# An antibody Fv against a DUF721 domain-containing protein

The starting design is an antibody Fv that sits across helices and an adjoining loop of a DUF721 domain-containing protein. All structures and binding outcomes here are computer predictions, not measurements.

Target: MLKHSGPKKLKSIIENYALKCMKSKLSKNEIRLILNWRSIVGEEIAECTKPKKISYAQNINSGVLHLVVTNGSKALEIQHMVSLIMEKITIFFGYKAVYGVKIKQESIDYFAV

Starting design: VH: EVQLVQSGAEVKKPGSSVKVSCKASGYTFTEHSIHWVRQAPGQGLEWIGEIFSFDGYTKYNQKFKDRATLTVDKSTSTAYMELSSLRSEDTAVYYCARLIYRGRVLIFDVWGQGTLVTVSS VL: DIQMTQSPSSVSASVGDRVTITCKASQSVNNDLAWYQQKPGKSPKLLIYKANNLYSGVPSRFSDSGSGTDFTLTISSLQPEDFATYFCQQGLYELRTFGGGTKVEIK

Computed backbone of the complex, before any changes:
């Protein structure tokens, strides 16, 4: 059971995800990936990345992951990890839900405090 | 060494339920899914469903969706398959198996030893 | 859903024979196919995956070929320990599907 400030914090995080899903019309795969991102890729990768969406191209439930690197100095490092990231995602979904990764750097001003 | 060790054989009456366990060792349980597959005497392999060990997300073969329940206990690295409303046709060996990604294909690299469930009146 | 159809359902063969087993997918699975061997009373064991990637300890007399929808497992010279049932499995799509199996029996 969460403390008073804990429930408020957790509720806010859940509300943000719900709002994002409704506005973006994210698929079931995208929602599950976002909610579990840290456990899928591990702390090191999760600290500097954020999954944005999966762009679907065909009749199959598979697509290209749009991955935002939140620390620009890490972008090259993450690019070298794409094969590892895709492997972890594939194991997570139990099928090839992601066949490619597109990396973008997000502005620090976008996340201004 | 990666191992999946299943609970022992069971004899059940029609209409009852069975719960088979599959204890995993030798790998990070929460990074993988456990799949359940059965084989009736003289028959092929029939996929029942899967559970991802971290979040408990399940997928089921439509044939079993209303009667099968897959669960995990992360603290003991154990997966469970419960099958309710048993019939004689459910007499089979039930396997758990780990799905891995190797050589860019998803494969079952480790299987439990199997659990014989016999349903007889 | 992807249907996996194996043929033949059984084959009677002698030691030393060349045995060929086929697996057909209802739609392309690219090269994402695996073969398993199951001896009586035992759990299945992985043999070969994705075109001639032999799993550890699998003899070189086992080979596979094919892509897309049509796949073949070949045993070049059948040995006494090869009398078993063989299953294909597609590894591309969301729900796991197995072929119906091919039983290789002593003639």
């Amino acid at each position: 059971m969460l403390k008073h400030s804990g429930p408020k914090k957790l509720k806010s995080i859940i509300e943000n995800y719900a709002l994002k899903c409704m506005k973006s019309k994210l698929s079931k795969n995208e929602i599950r990936l976002i909610l579990n991102w840290r456990s899928i890729v591990g702390e090191e990768i999760a600290e500097c990345t954020k999954p944005k969406k999966i762009s679907y191209a065909q009749n199959i439930n598979s697509g290209v992951l749009h991955l935002v690197v939140t620390n620009g100095s890490k972008a090259l490092e993450i690019q070298h990890m794409v094969s590892l990231i895709m492997e972890k995602i594939t194991i997570f979904f139990g099928y090839k839900a992601v066949y490619g990764v597109k990396i973008k750097q997000e502005s620090i001003d976008y996340f201004a405090v | 060494e990666v191992q999946l060790v299943q609970s022992g054989a069971e004899v059940k009456k029609p209409g009852s339920s069975v719960k088979v366990s599959c204890k995993a060792s030798g790998y990070t349980f929460t990074e993988h899914s456990i799949h359940w597959v059965r084989q009736a005497p003289g028959q092929g392999l029939e996929w029942i469903g899967e559970i991802f060990s971290f979040d408990g997300y399940t997928k089921y073969n439509q044939k079993f969706k209303d009667r099968a329940t897959l669960t995990v206990d992360k603290s003991t690295s154990t997966a469970y398959m419960e099958l309710s409303s048993l019939r004689s046709e459910d007499t089979a060996v039930y396997y758990c198996a780990r799905l891995i990604y190797r050589g860019r294909v998803l494969i079952f690299d480790v299987w439990g030893q199997g659990t014989l469930v016999t349903v007889s009146s | 859903d992807i249907q996996m159809t194996q043929s033949p359902s059984s084959v009677s063969a002698s030691v030393g024979d060349r045995v060929t087993i086929t697996c057909k997918a209802s739609q392309s699975v690219n090269n994402d196919l695996a073969w398993y061997q199951q001896k009586p009373g035992k759990s299945p064991k992985l043999l070969i995956y994705k075109a001639n990637n032999l799993y550890s300890g699998v003899p070189s007399r086992f080979s596979d070929s094919g892509s897309g929808t049509d796949f073949t497992l070949t045993i070049s010279s059948l040995q006494p320990e090869d009398f078993a049932t063989y299953f294909c499995q597609q590894g591309l799509y969301e729900l796991r599907t197995f072929g119906g199996g091919t039983k290789v029996e002593i003639k």

Binder residues carry H: (heavy chain) or L: (light chain), and target residues have no prefix. Numbering is sequential along each chain.

CDR-H2 faces the helices, with H:F52 against F92 and H:D55 paired with R32. In CDR-H3, H:Y101 spans E87, T90, I91 and K96, while H:L99 and H:L106 reach the G94–K96 loop. The light chain also meets this loop, placing both the acidic L:D32 and the basic L:K50 near K96.

## H:F54Y + L:R96L

H:F54 rests on S39, and L:R96 in CDR-L3 hydrogen-bonds to the G94 backbone. Predicted affinity is severely compromised, and no reliable complex emerges. Leucine cannot supply arginine's hydrogen bond, though the added tyrosine hydroxyl could also be responsible.

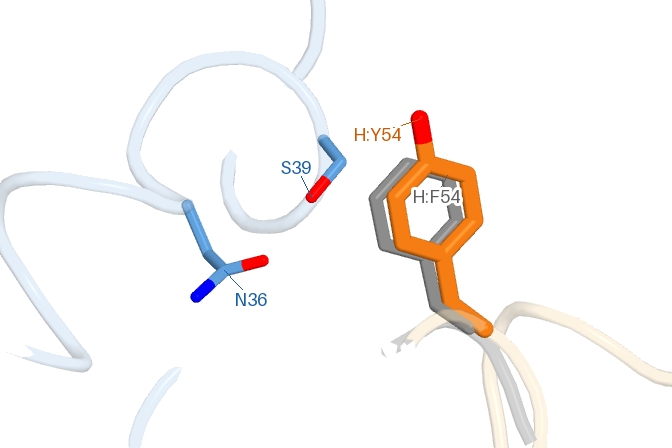
H:F54Y near N36 and S39, with the old side chain gray, the new one orange and target residues blue. Each close-up shows one of several predicted models, with close polar atoms joined by dashes; some don't hold up in repeat predictions, and the text doesn't count them.

## H:Y57I

H:Y57 in CDR-H2 lies against K28 and R32 and hydrogen-bonds to K28. The takeaway is that modelled binding deteriorates sharply. The mutant's placement is uncertain, perhaps because a short, branched side chain cannot replace a flat ring against these long basic residues.

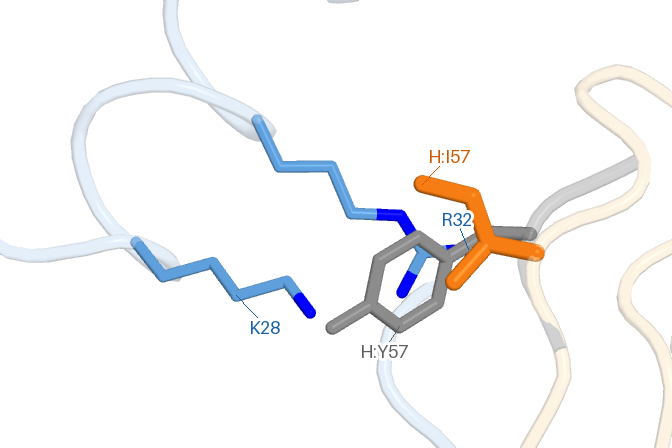
H:Y57I beside K28 and R32.

## H:Y57D + H:L99I

The same tyrosine becomes aspartate, while H:L99, which touches G94, changes its branching. The pair is predicted to make the binder far inferior to the working design. No dependable pose results. A complementary charge may be a poor substitute for the ring, but neither mutation is isolated.

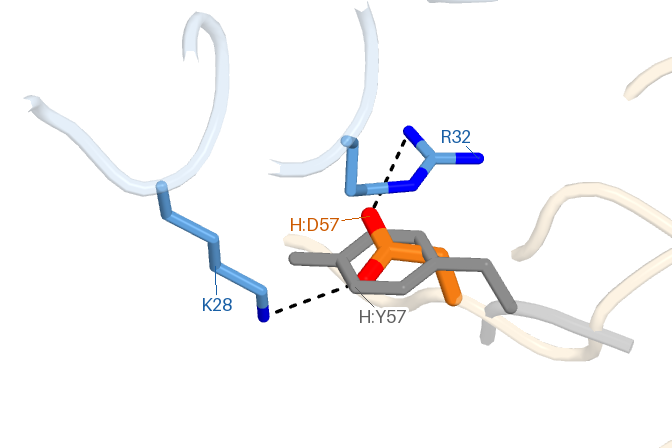
H:Y57D beside K28 and R32.

## H:Y57F + L:D32E

H:Y57 loses its hydroxyl near K28, and L:D32, the CDR-L1 salt-bridge partner of K96, lengthens by one carbon. Computed affinity is heavily compromised, leaving the contacts unresolved. Both mutations are conservative, which suggests that at least one position needs precise polar geometry.

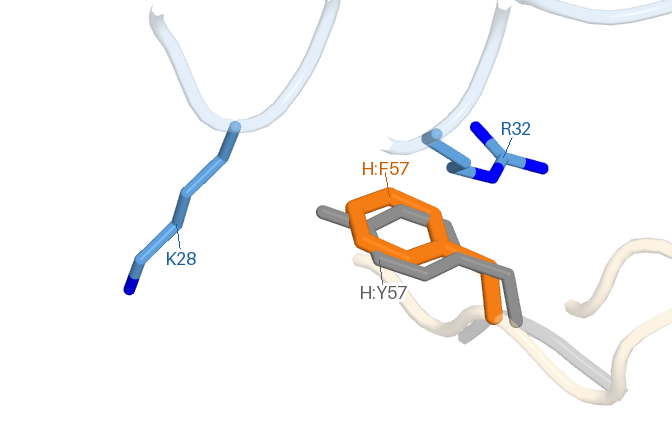
H:Y57F beside K28 and R32.

## L:D32M

Methionine replaces the aspartate paired with K96. Predicted binding deteriorates greatly, with no settled pose. The acid probably matters both as a partner for K96 and as a counterweight to nearby L:K50.

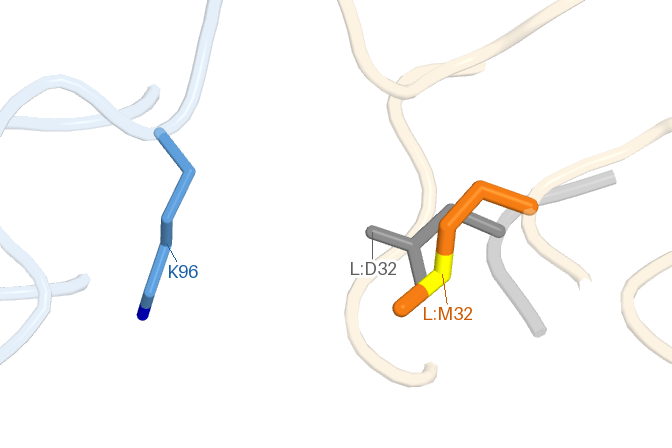
L:D32M beside K96.

## H:F52L + H:D55G

H:F52 contacts F92, and H:D55 forms a salt bridge with R32. This mutant is expected to bind far less well than the working design and cannot be placed reliably. Lost aromatic packing, lost charge pairing or a more flexible CDR-H2 could each contribute.

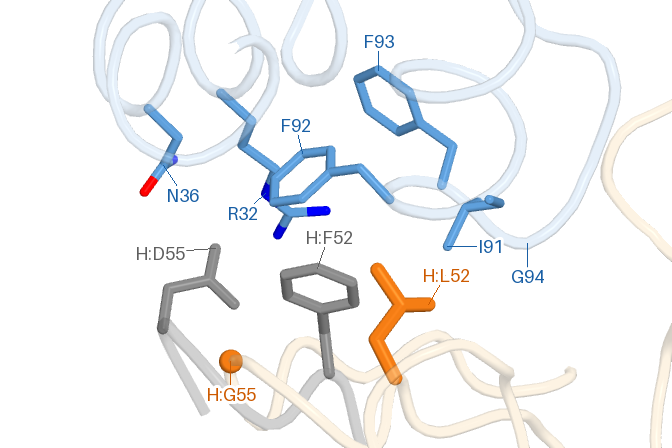
H:F52L + H:D55G with R32, N36 and I91–G94.

## H:Y57R + L:E94G

H:Y57 covers K28 and R32, while L:E94 in CDR-L3 leans on Y95. Modelled affinity is badly compromised, and the binding mode is unclear. Arginine may repel the basic helix, and glycine leaves no side chain for Y95.

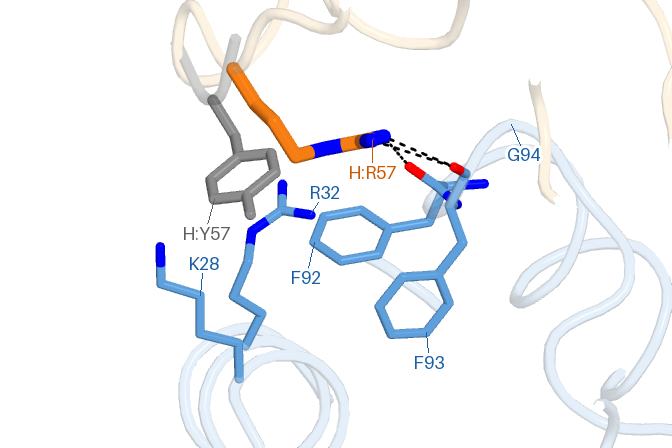
H:Y57R with K28, R32 and F92–G94.

## H:L106S

H:L106 nestles against T90, G94 and Y95. With serine here, computed binding deteriorates steeply. No trustworthy pose remains, plausibly because a small polar group cannot fill leucine's place between helix and loop.

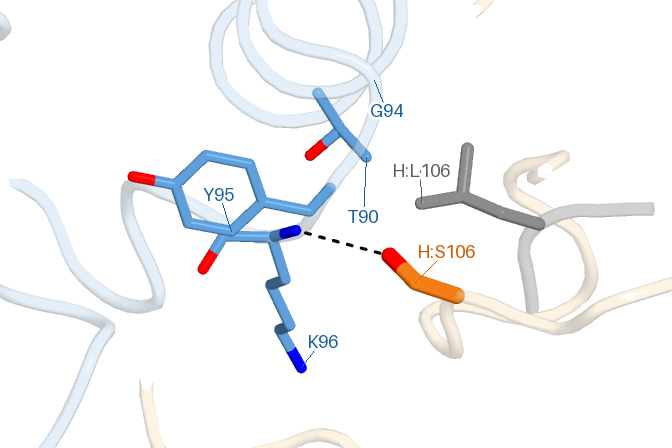
H:L106S with T90 and G94–K96.

## H:R104G + L:L92R

H:R104 in CDR-H3 hydrogen-bonds to K96 through its backbone, and L:L92 in CDR-L3 only grazes Y95 and K96. The pair is predicted to make a superior binder, which becomes the working design.

H:G104 keeps the hydrogen bond, which needs no side chain. L:R92 lies against K96 and adds a bond between their backbones, despite the like charges. This closer fit may explain the gain, and removing one arginine may offset adding another, but their contributions cannot be separated.

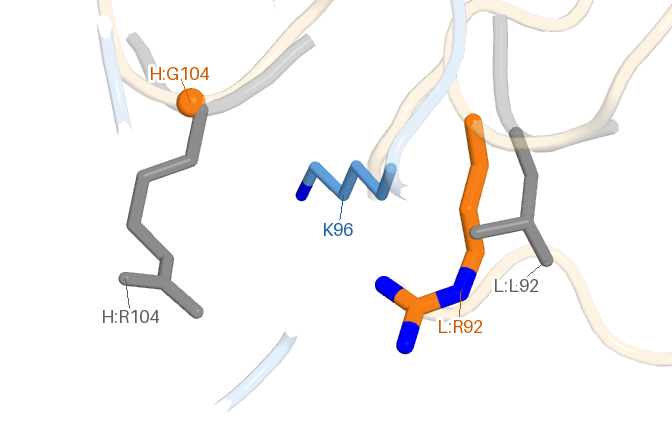
H:R104G + L:L92R around K96.

## L:Y93W + L:E94Y

L:Y93 brushes Y95. In the working design, L:E94 touches Y95 and also hydrogen-bonds to N61. Predicted affinity is severely compromised, without a credible pose. Two enlarged neighbours may crowd this edge of the interface.

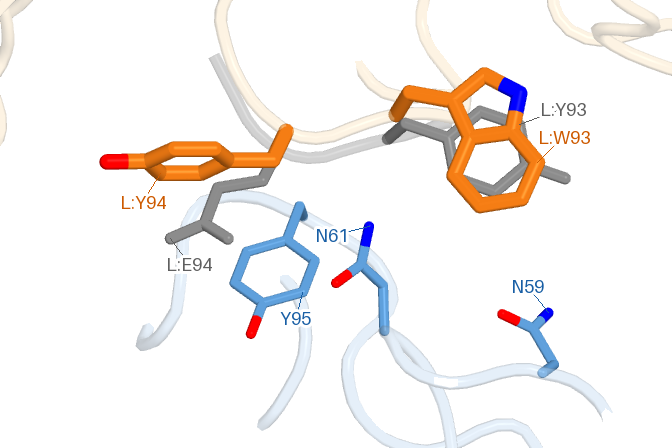
L:Y93W + L:E94Y with N59, N61 and Y95.

## L:E94L

Leucine replaces the glutamate that contacts N61 and Y95. The takeaway is a large drop in modelled binding. The new contacts are uncertain, but a branched hydrocarbon probably suits this site less well than a flexible chain with a polar tip.

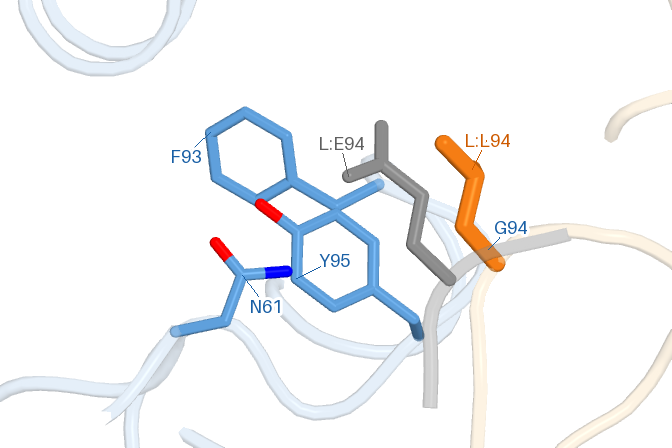
L:E94L with N61 and F93–Y95.

## H:F54L

H:F54 in CDR-H2 meets the helix at S39. Leucine is expected to make the binder superior to the working design, and it is carried forward. H:L54 touches N36 as well as S39, suggesting that a smaller aliphatic group follows this helical surface better than a rigid ring.

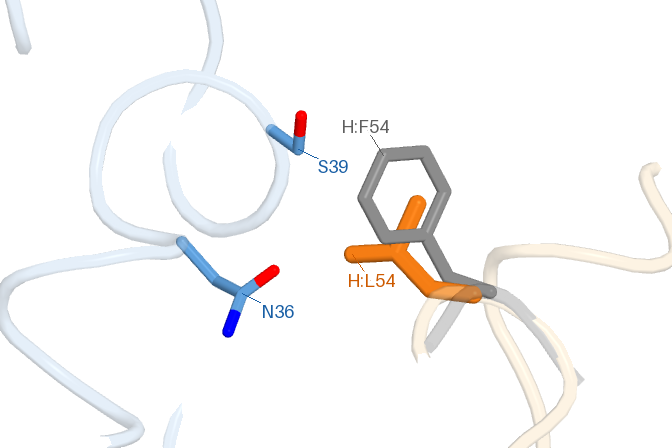
H:F54L beside N36 and S39.

## H:L106W

H:L106, now resting on T90 and Y95, becomes tryptophan. Computed affinity is heavily compromised, and no convincing complex forms. The indole is probably too bulky. Together with the serine mutant, this points to a space suited to a medium-sized hydrophobic residue.

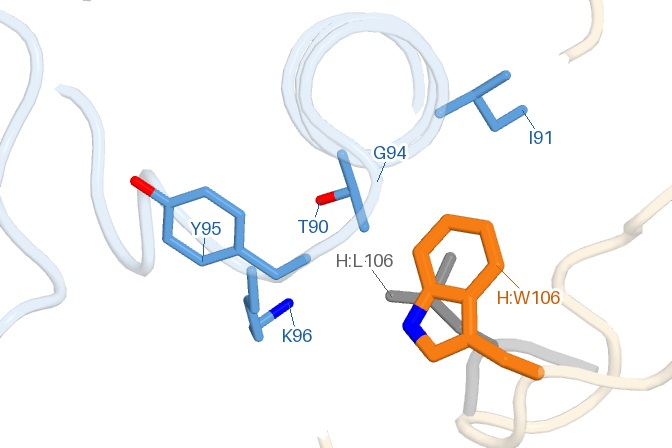
H:L106W with T90, I91 and G94–K96.

## H:K59V

H:K59 in CDR-H2 hydrogen-bonds to the F93 backbone. With valine, predicted binding deteriorates sharply. H:V59 makes no persistent target contact, H:F52 loses a contact with I91, and L:R92 loses its backbone bond to K96. Lysine's reach and donor group may therefore help seat both chains.

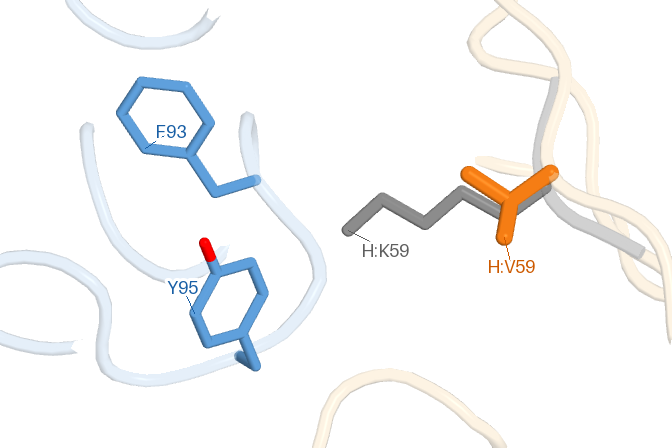
H:K59V near F93 and Y95.

## L:E94Q

L:E94, at this stage contacting Y95, exchanges its acid for an amide. Predicted binding is on par with the working design, which keeps glutamate.

L:Q94 retains Y95 and gains a hydrogen bond to the F93 backbone. Meanwhile, H:K59 loses its own bond there, H:L99 leaves G94, and the L:R92 backbone bond to K96 disappears. Gains and losses may cancel, and the negative charge seems dispensable.

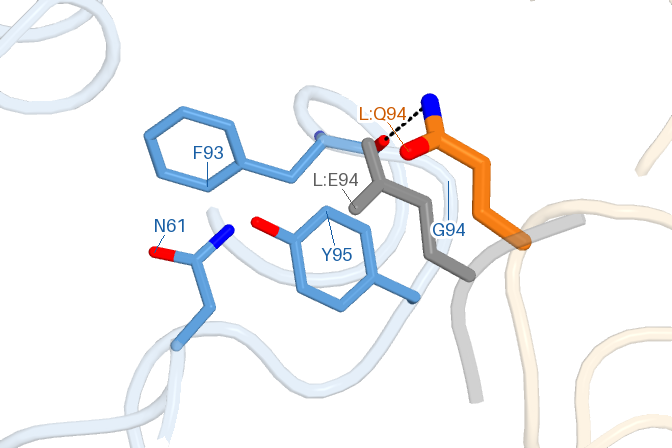
L:E94Q with N61 and F93–Y95.

## H:D55L + L:R92S

H:D55 pairs with R32, while L:R92 holds K96 through packing and a backbone bond. Modelled affinity is badly compromised.

H:L55 touches N36, S39 and F92, but the salt bridge is gone, and L:S92 only skims Y95 and K96. H:L54 also loses N36, and H:Y101 loses I91. The new packing apparently cannot repay these combined losses.

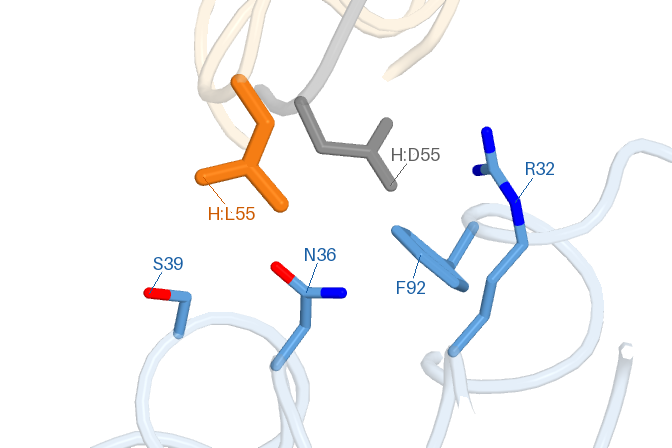
H:D55L with R32, N36, S39 and F92.

## H:G104A + H:L106S

H:G104 bonds to K96 through its backbone, and H:L106 sits against T90 and Y95. Computed binding deteriorates greatly, with no reliable pose. H:L106S was already damaging alone and may suffice to explain this, so alanine's effect remains unknown.

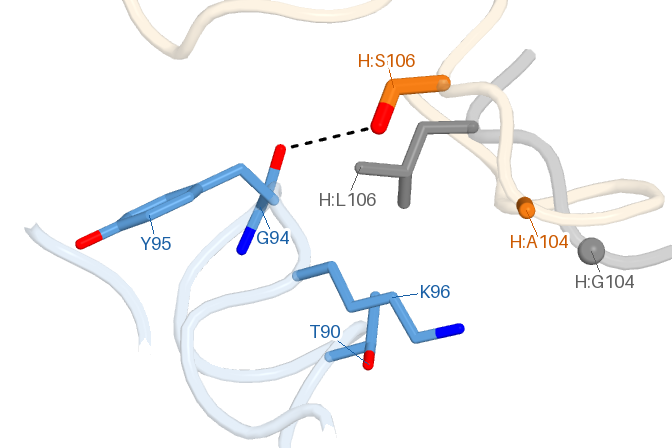
H:G104A + H:L106S with T90 and G94–K96.

## The resulting design

The best design carries H:F54L + H:R104G + L:L92R. Its interface is confidently modelled, and it is predicted to bind far better than the starting design.

Sequence: VH: EVQLVQSGAEVKKPGSSVKVSCKASGYTFTEHSIHWVRQAPGQGLEWIGEIFSLDGYTKYNQKFKDRATLTVDKSTSTAYMELSSLRSEDTAVYYCARLIYRGGVLIFDVWGQGTLVTVSS VL: DIQMTQSPSSVSASVGDRVTITCKASQSVNNDLAWYQQKPGKSPKLLIYKANNLYSGVPSRFSDSGSGTDFTLTISSLQPEDFATYFCQQGRYELRTFGGGTKVEIK

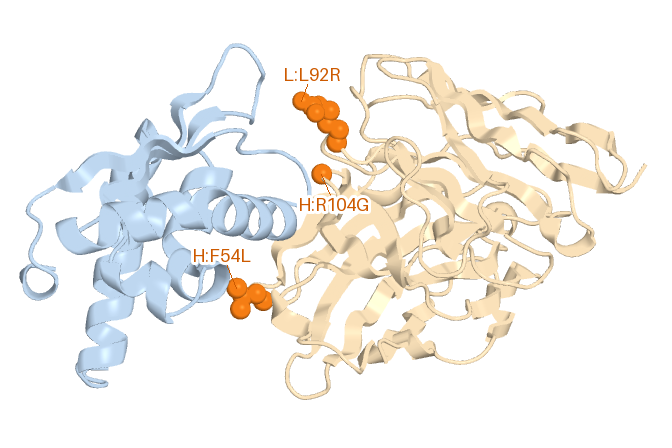
The whole complex, with the target pale blue, the binder pale orange and side chains changed from the start as orange spheres.

## What the target asks of a binder

At F93–K96, the predictions favor hydrogen bonds involving backbone atoms: H:K59 to F93, L:R96 to G94, and H:G104 and L:R92 to K96. Around these, they favor aspartate at L:32, leucine at H:106, and glutamate or glutamine at L:94. H:Y101 provides broad packing, although no mutant tests it.

Along the helices, they favor H:D55 and the H:Y57 ring against R32, H:F52 against I91 and F92, and leucine at H:54 against N36 and S39. Support for H:F52, H:D55, H:G104, L:R92 and L:R96 comes only from contacts and paired mutations.

The predictions argue against giving up the salt bridges, replacing H:Y57, trading the polar ends of H:K59 or L:E94 for hydrocarbon, and making H:L106 either small and polar or much bulkier.